This site on the anti-sigma factor antagonist from Roseburia asks a binder to do two kinds of chemistry at once. An exposed strand needs backbone hydrogen-bond partners, while the helix beside it offers leucines and a tryptophan that must be covered without stranding the charged groups around them. The binder here is a nanobody. All structures and binding effects described are computed estimates, still to be confirmed by experiment.

Target sequence: MEAAYRKEADCMIVPMPREVDHHVAGNMSREIDLLAESWHVHRIVFDFAGTDFMDSSGIGILIGRKKTMDMHAGKVTAVNLGERVYKIFEKSGLFQIISLEEEEK

Starting nanobody: EVQLVESGGGLVQPGGSLRLSCAASGFTISGDTHSWVRQAPGKGLEWIGRIDTSGSIYYNPSLKSLVTISRDNSKNTLYLQMNSLRAEDTATYYCARLVYLYNPGYVEVRVYWGQGTTVTVSS

Co-folded model of the target and the binder:
């Protein structure tokens, strides 16, 4: 089943899968790039509410989209980090480039 | 079975032209927004353009003078015409179906991809 991406005004919400690894990373990266360009979004929000794990491929998704958004003065943020994903953000240095947002309900 | 199948790729000389096709089966192509994109070897995805359900077409400004998107509803097929091809146009070209669900205050979308067709521009 393909992930359902959301657009709210100029913001795209990307629901991350339970495990963010090499099995999903390539497909997700190109879907996000397509939608970000097609919609001309100002902000991408990665939603980790359903995510239990992320490896280096998953980190690559985030870094790649941050690079793209920086070229257009856009933002990349993350929400709903669980403990394990939070620790991965810390160890990988992702907090240096990606801000957390308040949880959405 | 629901499918998108790209075709028409191949080897072409610089300055040449090529028309790619994206044939839809299992759904009506005019019922959803469709995009053309490409990915050169070792590079990121580059959006080419899209056609929406109304038939309105939008292009990447940097490619607008080189490409034309069209749709033939009687053949359930999307086309990409490319002219004045250069070596940097060498890539795998994909069509993508964007299925929208409209909700109050937001839109959901799912993306469905074809397998791609490869274009090589070389002397």
């Amino acid at each position: 089943m393909e992930a359902a991406y959301r657009k709210e005004a100029d913001c795209m919400i990307v629901p991350m899968p339970r495990e963010v690894d090499h099995h999903v990373a390539g497909n997700m990266s190109r879907e996000i790039d397509l939608l970000a360009e097609s919609w001309h979004v100002h902000r991408i929000v990665f939603d980790f509410a359903g995510t239990d794990f992320m490896d280096s491929s998953g980190i690559g998704i985030l870094i790649g989209r941050k690079k793209t958004m920086d070229m257009h003065a856009g933002k990349v943020t993350a929400v709903n980090l669980g403990e394990r994903v939070y620790k991965i953000f810390e160890k990988s240095g992702l907090f240096q480039i990606i801000s957390l947002e308040e949880e959405e309900k | 079975e629901v499918q998108l199948v790209e075709s028409g790729g191949g080897l072409v000389q610089p300055g040449g032209s090529l028309r790619l096709s994206c044939a839809a089966s299992g759904f009506t192509i005019s019922g959803d927004t469709h995009s053309w994109v490409r990915q050169a070897p070792g590079k990121g995805l580059e959006w080419i353009g899209r056609i929406d359900t109304s038939g309105s077409i939008y292009y990447n400004p940097s490619l607008k003078s080189l490409v034309t998107i069209s749709r033939d509803n009687s053949k359930n097929t999307l086309y990409l015409q490319m002219n004045s091809l250069r070596a940097e146009d060498t890539a795998t070209y994909y069509c993508a179906r964007l299925v929208y669900l409209y909700n109050p205050g937001y839109v959901e979308v799912r993306v469905y991809w074809g397998q791609g067709t490869t274009v090589t521009v070389s002397s």

Numbering runs sequentially along each chain, not by an antibody scheme, and residues belong to the binder unless marked as the target's. At the start, CDR3 pairs with the strand through backbone hydrogen bonds from V107 to target K7 and from V109 to target Y5. L98, Y100 and V111 cover the helix around target L35 and W39, while framework residues L45, W47 and W113 meet target R30, E31, L34 and E37. Each mutant is made from the working design, the best one so far.

Relative to the starting nanobody, V107->I with V109->A seems to favor complex formation in the prediction. Both CDR3 positions keep their backbone bonds. The longer I107 now rests against target K7, while A109 gives up packing on target Y5 but still meets target L35 and W39. Elsewhere, L98 gains target L34, and R50 and Y100 lose hydrogen bonds. Neither substitution can be credited alone, and both enter the working design.

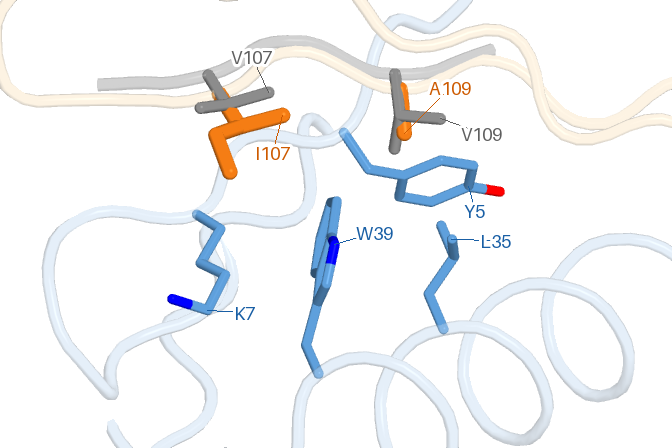
V109->A and V107->I beside target Y5, K7, L35 and W39, with old side chains gray, new ones orange and target residues blue. The close-ups each come from a single predicted structure, whose polar contacts are dashed; the discussion ignores those that don't recur across predictions.

With A109->F and R110->F, the binder's predicted hold on the target loosens sharply. A109 has been tucked against target L35 and W39, and R110 against target M1 and A4, but the mutant cannot be placed reliably. A ring at 109 may be too large for the space between strand and helix.

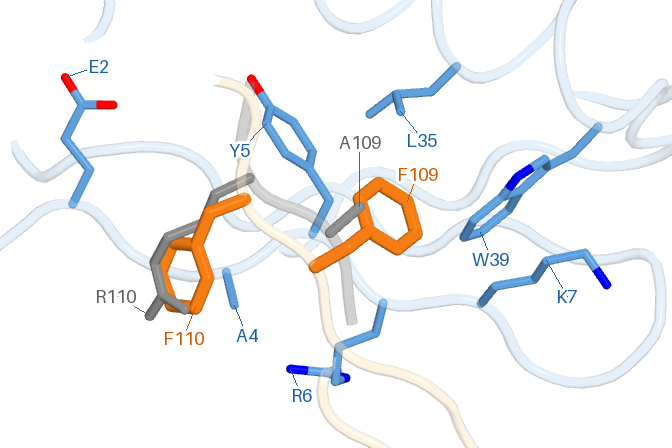
A109->F and R110->F with target A4, Y5, L35 and W39.

The mutant combining Y102->E, I107->V and A109->V is predicted to bind more weakly than the working design. Restoring the valines largely restores the starting contacts: packing on target Y5 and the R50 and Y100 hydrogen bonds return, while packing on target K7 goes. Position 102 has no stable contact in either form. The recovered hydrogen bonds apparently do not offset the other changes.

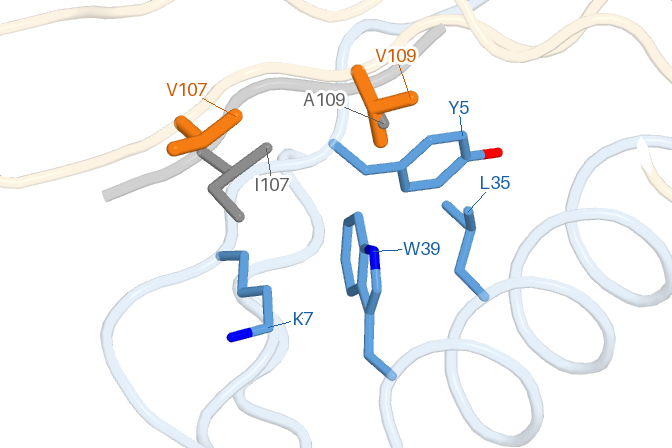
A109->V and I107->V near target Y5, K7, L35 and W39.

Relative to the working design, Y106->W with E108->W is expected to bind far worse. W106 lies on target R6 and E8 as the tyrosine does, W108 stays on target R6, and L98 loses target L35. The contacts explain little of so large a drop, though replacing an acid beside an arginine and crowding the strand with indoles could both cost something.

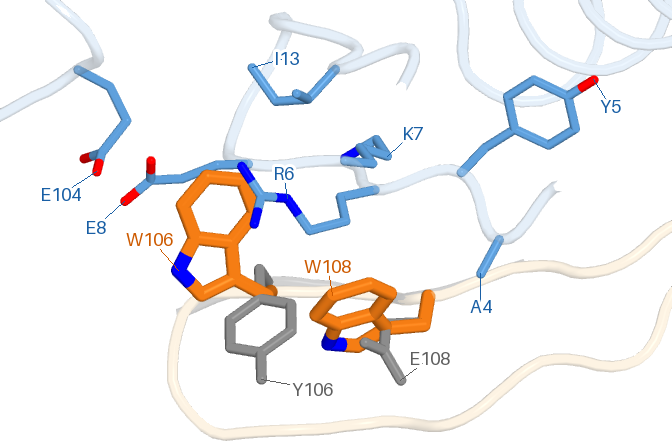
Y106->W and E108->W along target Y5, R6, K7 and E8.

I107->E with R110->I seems to disfavor the modelled complex. E107 keeps its backbone bond and adds a salt bridge to target K7 and a hydrogen bond to target W39. I110 trades target M1 for target E2, and L98 again leaves target L35. The new polar bonds may not repay the cost of taking a carboxylate out of water, or the loss of the arginine may dominate.

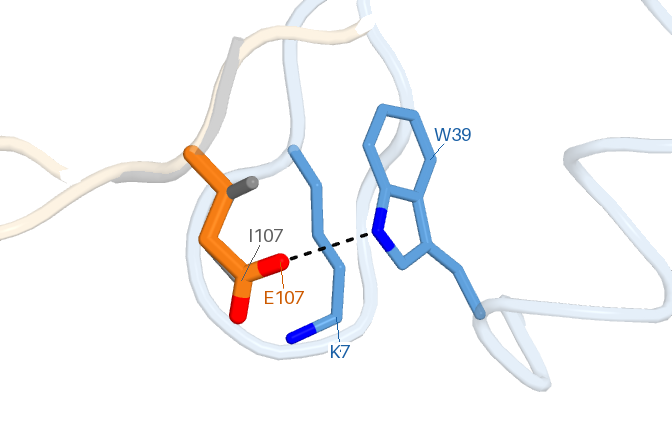
I107->E beside target K7 and W39.

With A109->Y and V111->N, the computed hold loosens greatly, and no dependable binding arrangement emerges. In the working design both positions touch target L35, with A109 also on target W39 and V111 on target E31. A bulky ring and a polar amide plausibly both fit this nonpolar patch poorly.

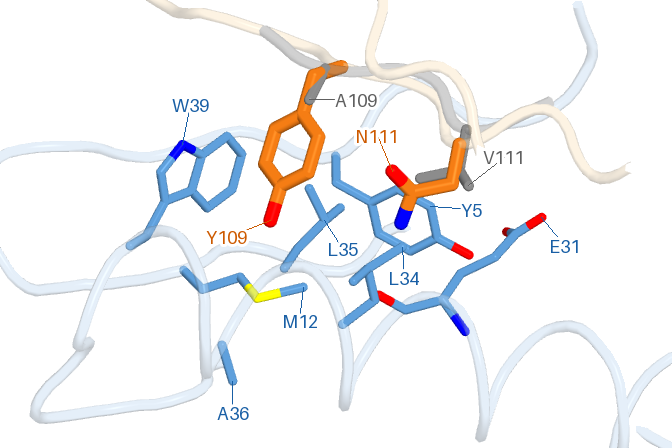
A109->Y and V111->N laid onto the earlier design's pose, near target Y5, E31, L35 and W39.

The mutant carrying S35->Y, Y100->F and R110->K is predicted to bind about as strongly as the working design. In CDR1, S35 only grazes target L34, whereas Y35 packs against target L34 and S38 and hydrogen-bonds to the latter. F100 still covers target W39, and K110 keeps target A4 but not M1. The added contact brings no net gain, and the working design stands.

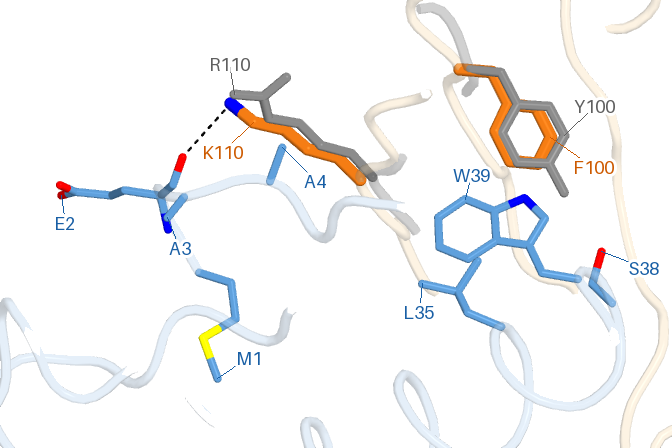
R110->K and Y100->F with target M1, A4, S38 and W39.

I107->N with R110->K is expected to bind far worse than the working design. N107 keeps the backbone bond to target K7 but loses the side-chain packing, and K110 again holds only target A4. Since the lysine is tolerated in the previous mutant, suspicion falls on the asparagine, which suits a strand less well than a beta-branched residue does. The different accompanying substitutions leave this an inference.

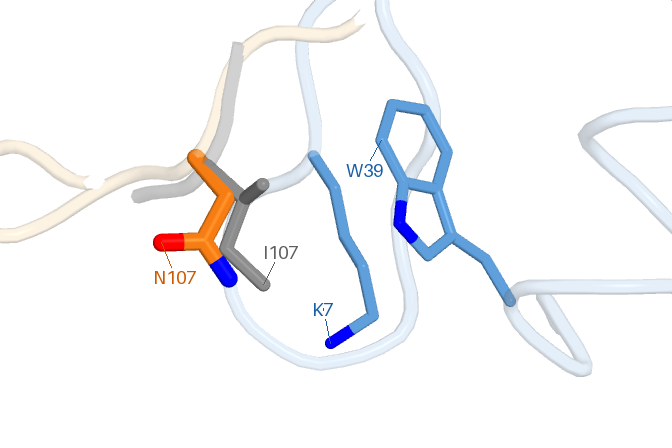
I107->N beside target K7 and W39.

Relative to the working design, L98->E, Y100->E and Y112->K together seem to favor the modelled complex. E98 stays against target L35 and hydrogen-bonds to target S38. E100 exchanges packing on target W39 for a hydrogen bond, for which an indole NH is a natural donor. K112 forms a salt bridge with target E2, where the tyrosine has no lasting contact. Framework L45 and W47 also gain packing, though E108 leaves target R6 and A109 leaves target L35. Better polar pairing is a plausible cause, and all three CDR3 substitutions are carried forward.

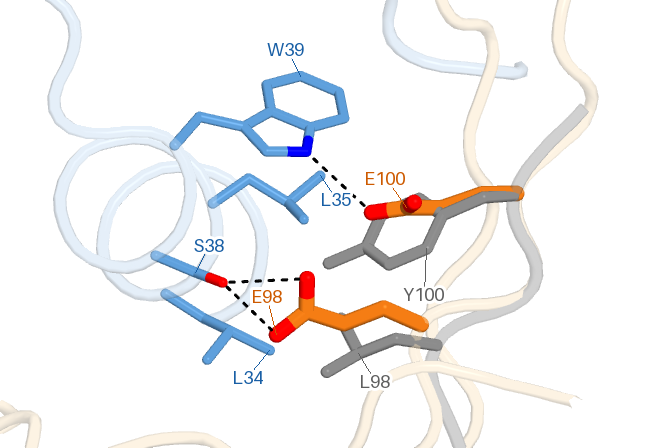
L98->E and Y100->E against target L34, L35, S38 and W39.

With G105->R and R110->F, the predicted hold loosens markedly. R105 only brushes target E8, while F110 spreads from target A4 onto target E2 and A3, and W47 loses target H40. The wider packing at 110 does not rescue the mutant. Glycine may be needed for the loop's shape, or a ring may serve less well than a positive charge near target E2.

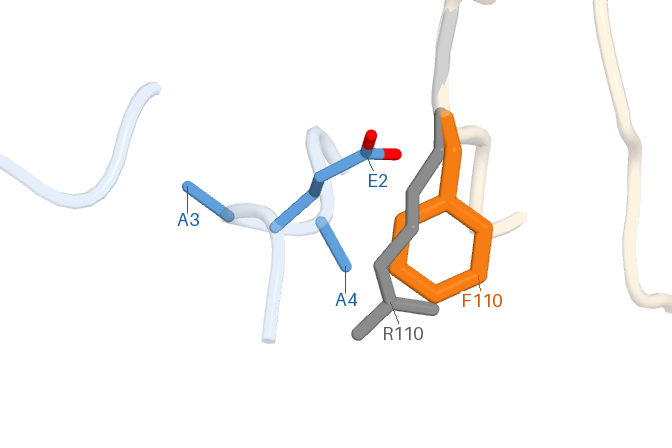
R110->F beside target E2, A3 and A4.

The mutant with S35->K, Y106->N and V111->A is predicted to bind far more weakly, and its position on the target is uncertain. It removes the ring lying over target R6 and E8, trims the valine covering target E31, L34 and L35, and puts a charge near target L34. Any of these could undermine the interface.

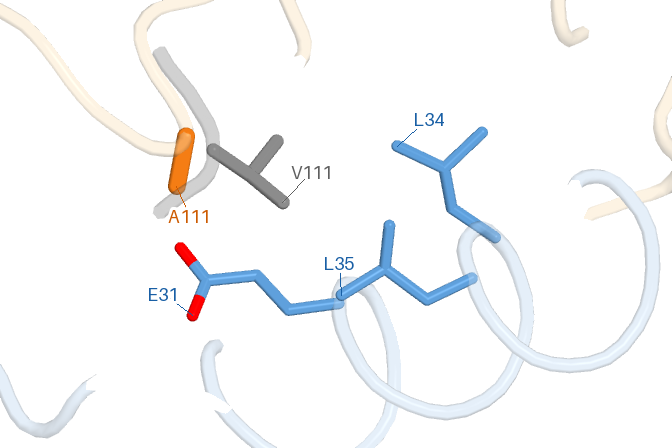
V111->A laid onto the earlier design's pose, with target E31, L34 and L35.

Relative to the working design, Y106->H with R110->I is expected to bind much worse. H106 still meets target R6 and E8, and I110 touches target E2 as well as A4, but W47 loses target H40 and E108 loses target A4. A smaller ring at 106 or the missing charge at 110 may be responsible, though the contacts do not settle it.

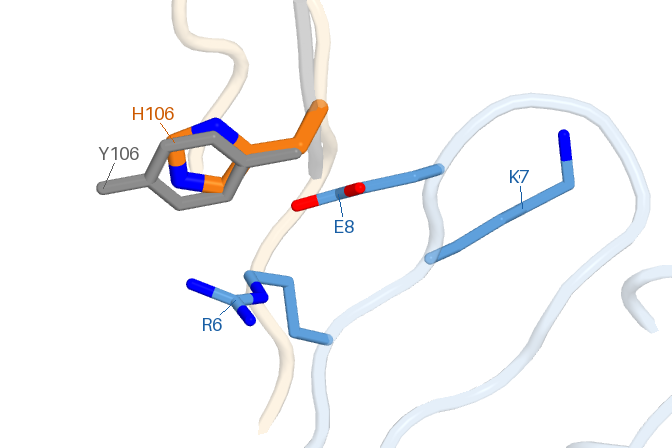
Y106->H beside target R6, K7 and E8.

S35->H with R110->N seems to disfavor complex formation in the prediction. H35 makes fuller contact with target L34 and S38, yet L45 and W47 lose their packing on those same residues, and W47 also leaves target H40. The short N110 gives up target A4 and merely skims target A3. The histidine may be displacing framework contacts as it makes its own.

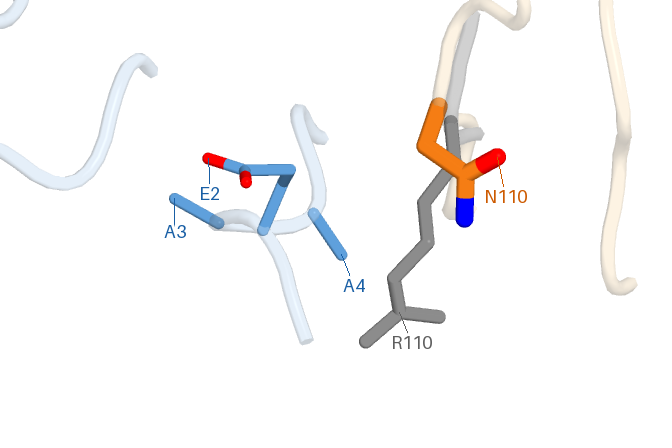
R110->N near target E2, A3 and A4.

With Y58->D and L101->E, the binder's predicted hold tightens. In CDR2, Y58 has no persistent partner, whereas D58 hydrogen-bonds to target H40 just past the helix, a good match of carboxylate and imidazole. Position 101 in CDR3 makes no stable contact before or after. The new bond is the visible explanation, but an indirect effect of E101 cannot be excluded. Both join the working design.

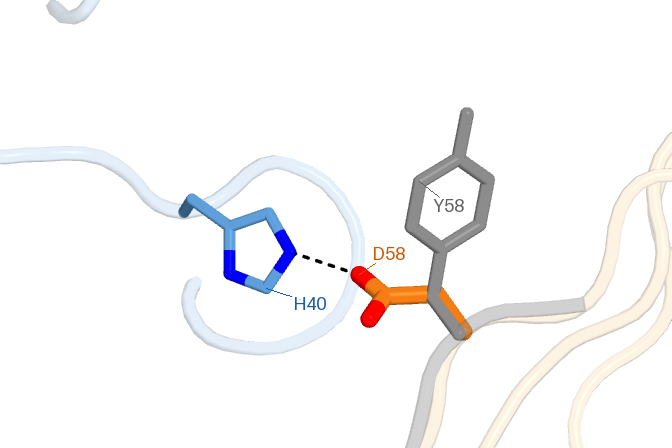
Y58->D beside target H40.

The mutant pairing R110->I with K112->Y is computed to bind more weakly than the working design. Both basic residues contact target E2, K112 through a salt bridge. I110 retains only target A4, and Y112 finds no steady partner. Leaving that acid unattended likely outweighs a hydrogen bond gained between R50 and target S38.

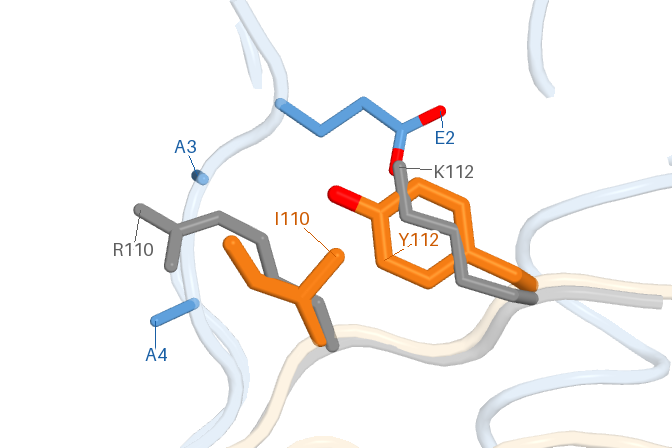
R110->I and K112->Y with target E2, A3 and A4.

R50->Y with R110->M is expected to bind far worse. In CDR2, Y50 still packs against target S38 but lacks the arginine's hydrogen bond to its backbone. M110 keeps target A4 and loses target E2, and L45 and W47 shed some helix contact. Each substitution removes a guanidinium group, so both ends of the interface may suffer.

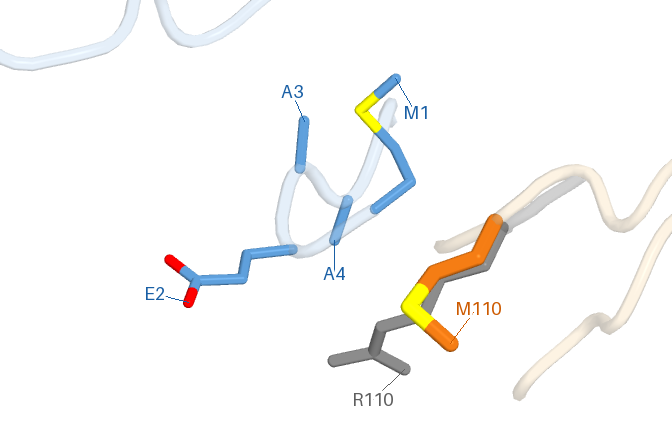
R110->M near target M1, E2, A3 and A4.

Relative to the working design, I107->T with A109->V seems to leave predicted complex formation about unaffected. Both backbone bonds persist, V109 adds target L35, and the hydrogen bond to target W39 passes from E100 to E98. Threonine is beta-branched like isoleucine and valine is still compact, which may explain the tolerance. Neither is adopted.

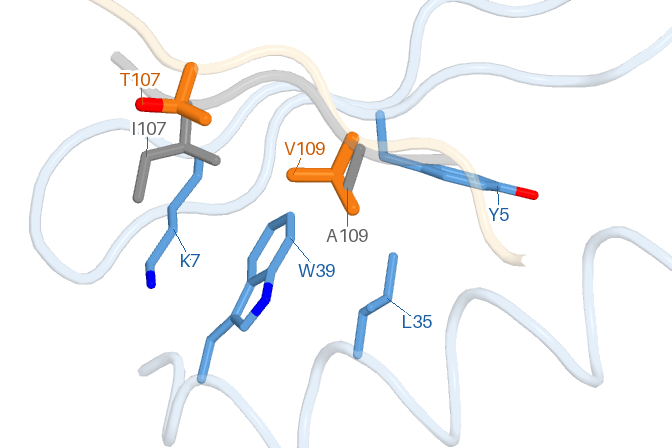
A109->V and I107->T with target Y5, K7, L35 and W39.

With D58->T and I107->Y, the modelled hold loosens. T58 loses the hydrogen bond to target H40 and scarcely reaches it. Y107 packs on target K7 and W39 and hydrogen-bonds to the latter, but E100 loses its own bond to that tryptophan. The tyrosine appears to take over an existing interaction while the one at 58 goes unreplaced.

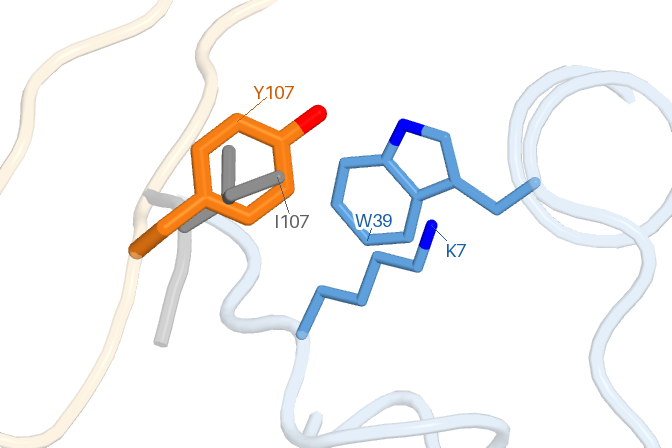
I107->Y beside target K7 and W39.

The best design overall carries Y58->D, L98->E, Y100->E, L101->E, V107->I, V109->A and Y112->K. It is predicted to bind far better than the starting nanobody, with a confidently modelled interface.

Final sequence: EVQLVESGGGLVQPGGSLRLSCAASGFTISGDTHSWVRQAPGKGLEWIGRIDTSGSIDYNPSLKSLVTISRDNSKNTLYLQMNSLRAEDTATYYCAREVEEYNPGYIEARVKWGQGTTVTVSS

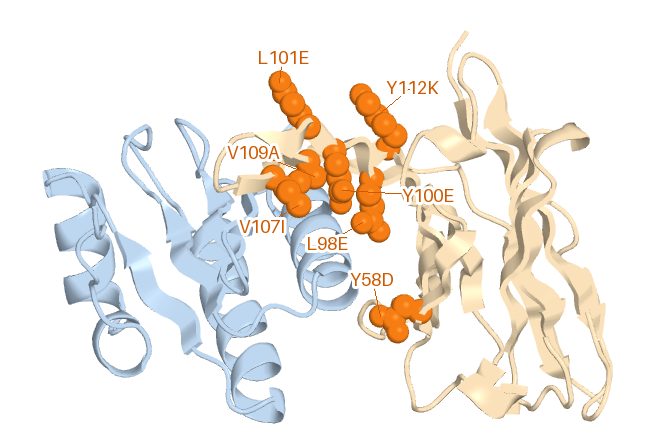
The whole final complex, with the target pale blue, the binder pale orange and side chains that differ from the start as orange spheres.

The predictions favor a binder that pairs its CDR3 backbone with target Y5 and K7 and covers the helix around target L34 and L35 with V37, L45, V111 and W113, extended by W47 toward target H40. Position 107 does best with a beta-branched side chain, such as isoleucine or threonine, and 109 with a small one, alanine or valine. Tyrosine at 106 is worth keeping over target R6 and E8. Around this core, the favored partners are polar: acids at 98 and 100 for target S38 and W39, aspartate at 58 for target H40, arginine at 50 for the backbone of target S38, and basic residues at 110 and 112 near target E2.

Because every substitution is made alongside others, these preferences remain inferences. With that caution, the predictions argue against aromatics at 109, asparagine at 107, smaller or polar residues at 111, uncharged residues at 110, and larger side chains whose new contacts come at a neighbor's expense.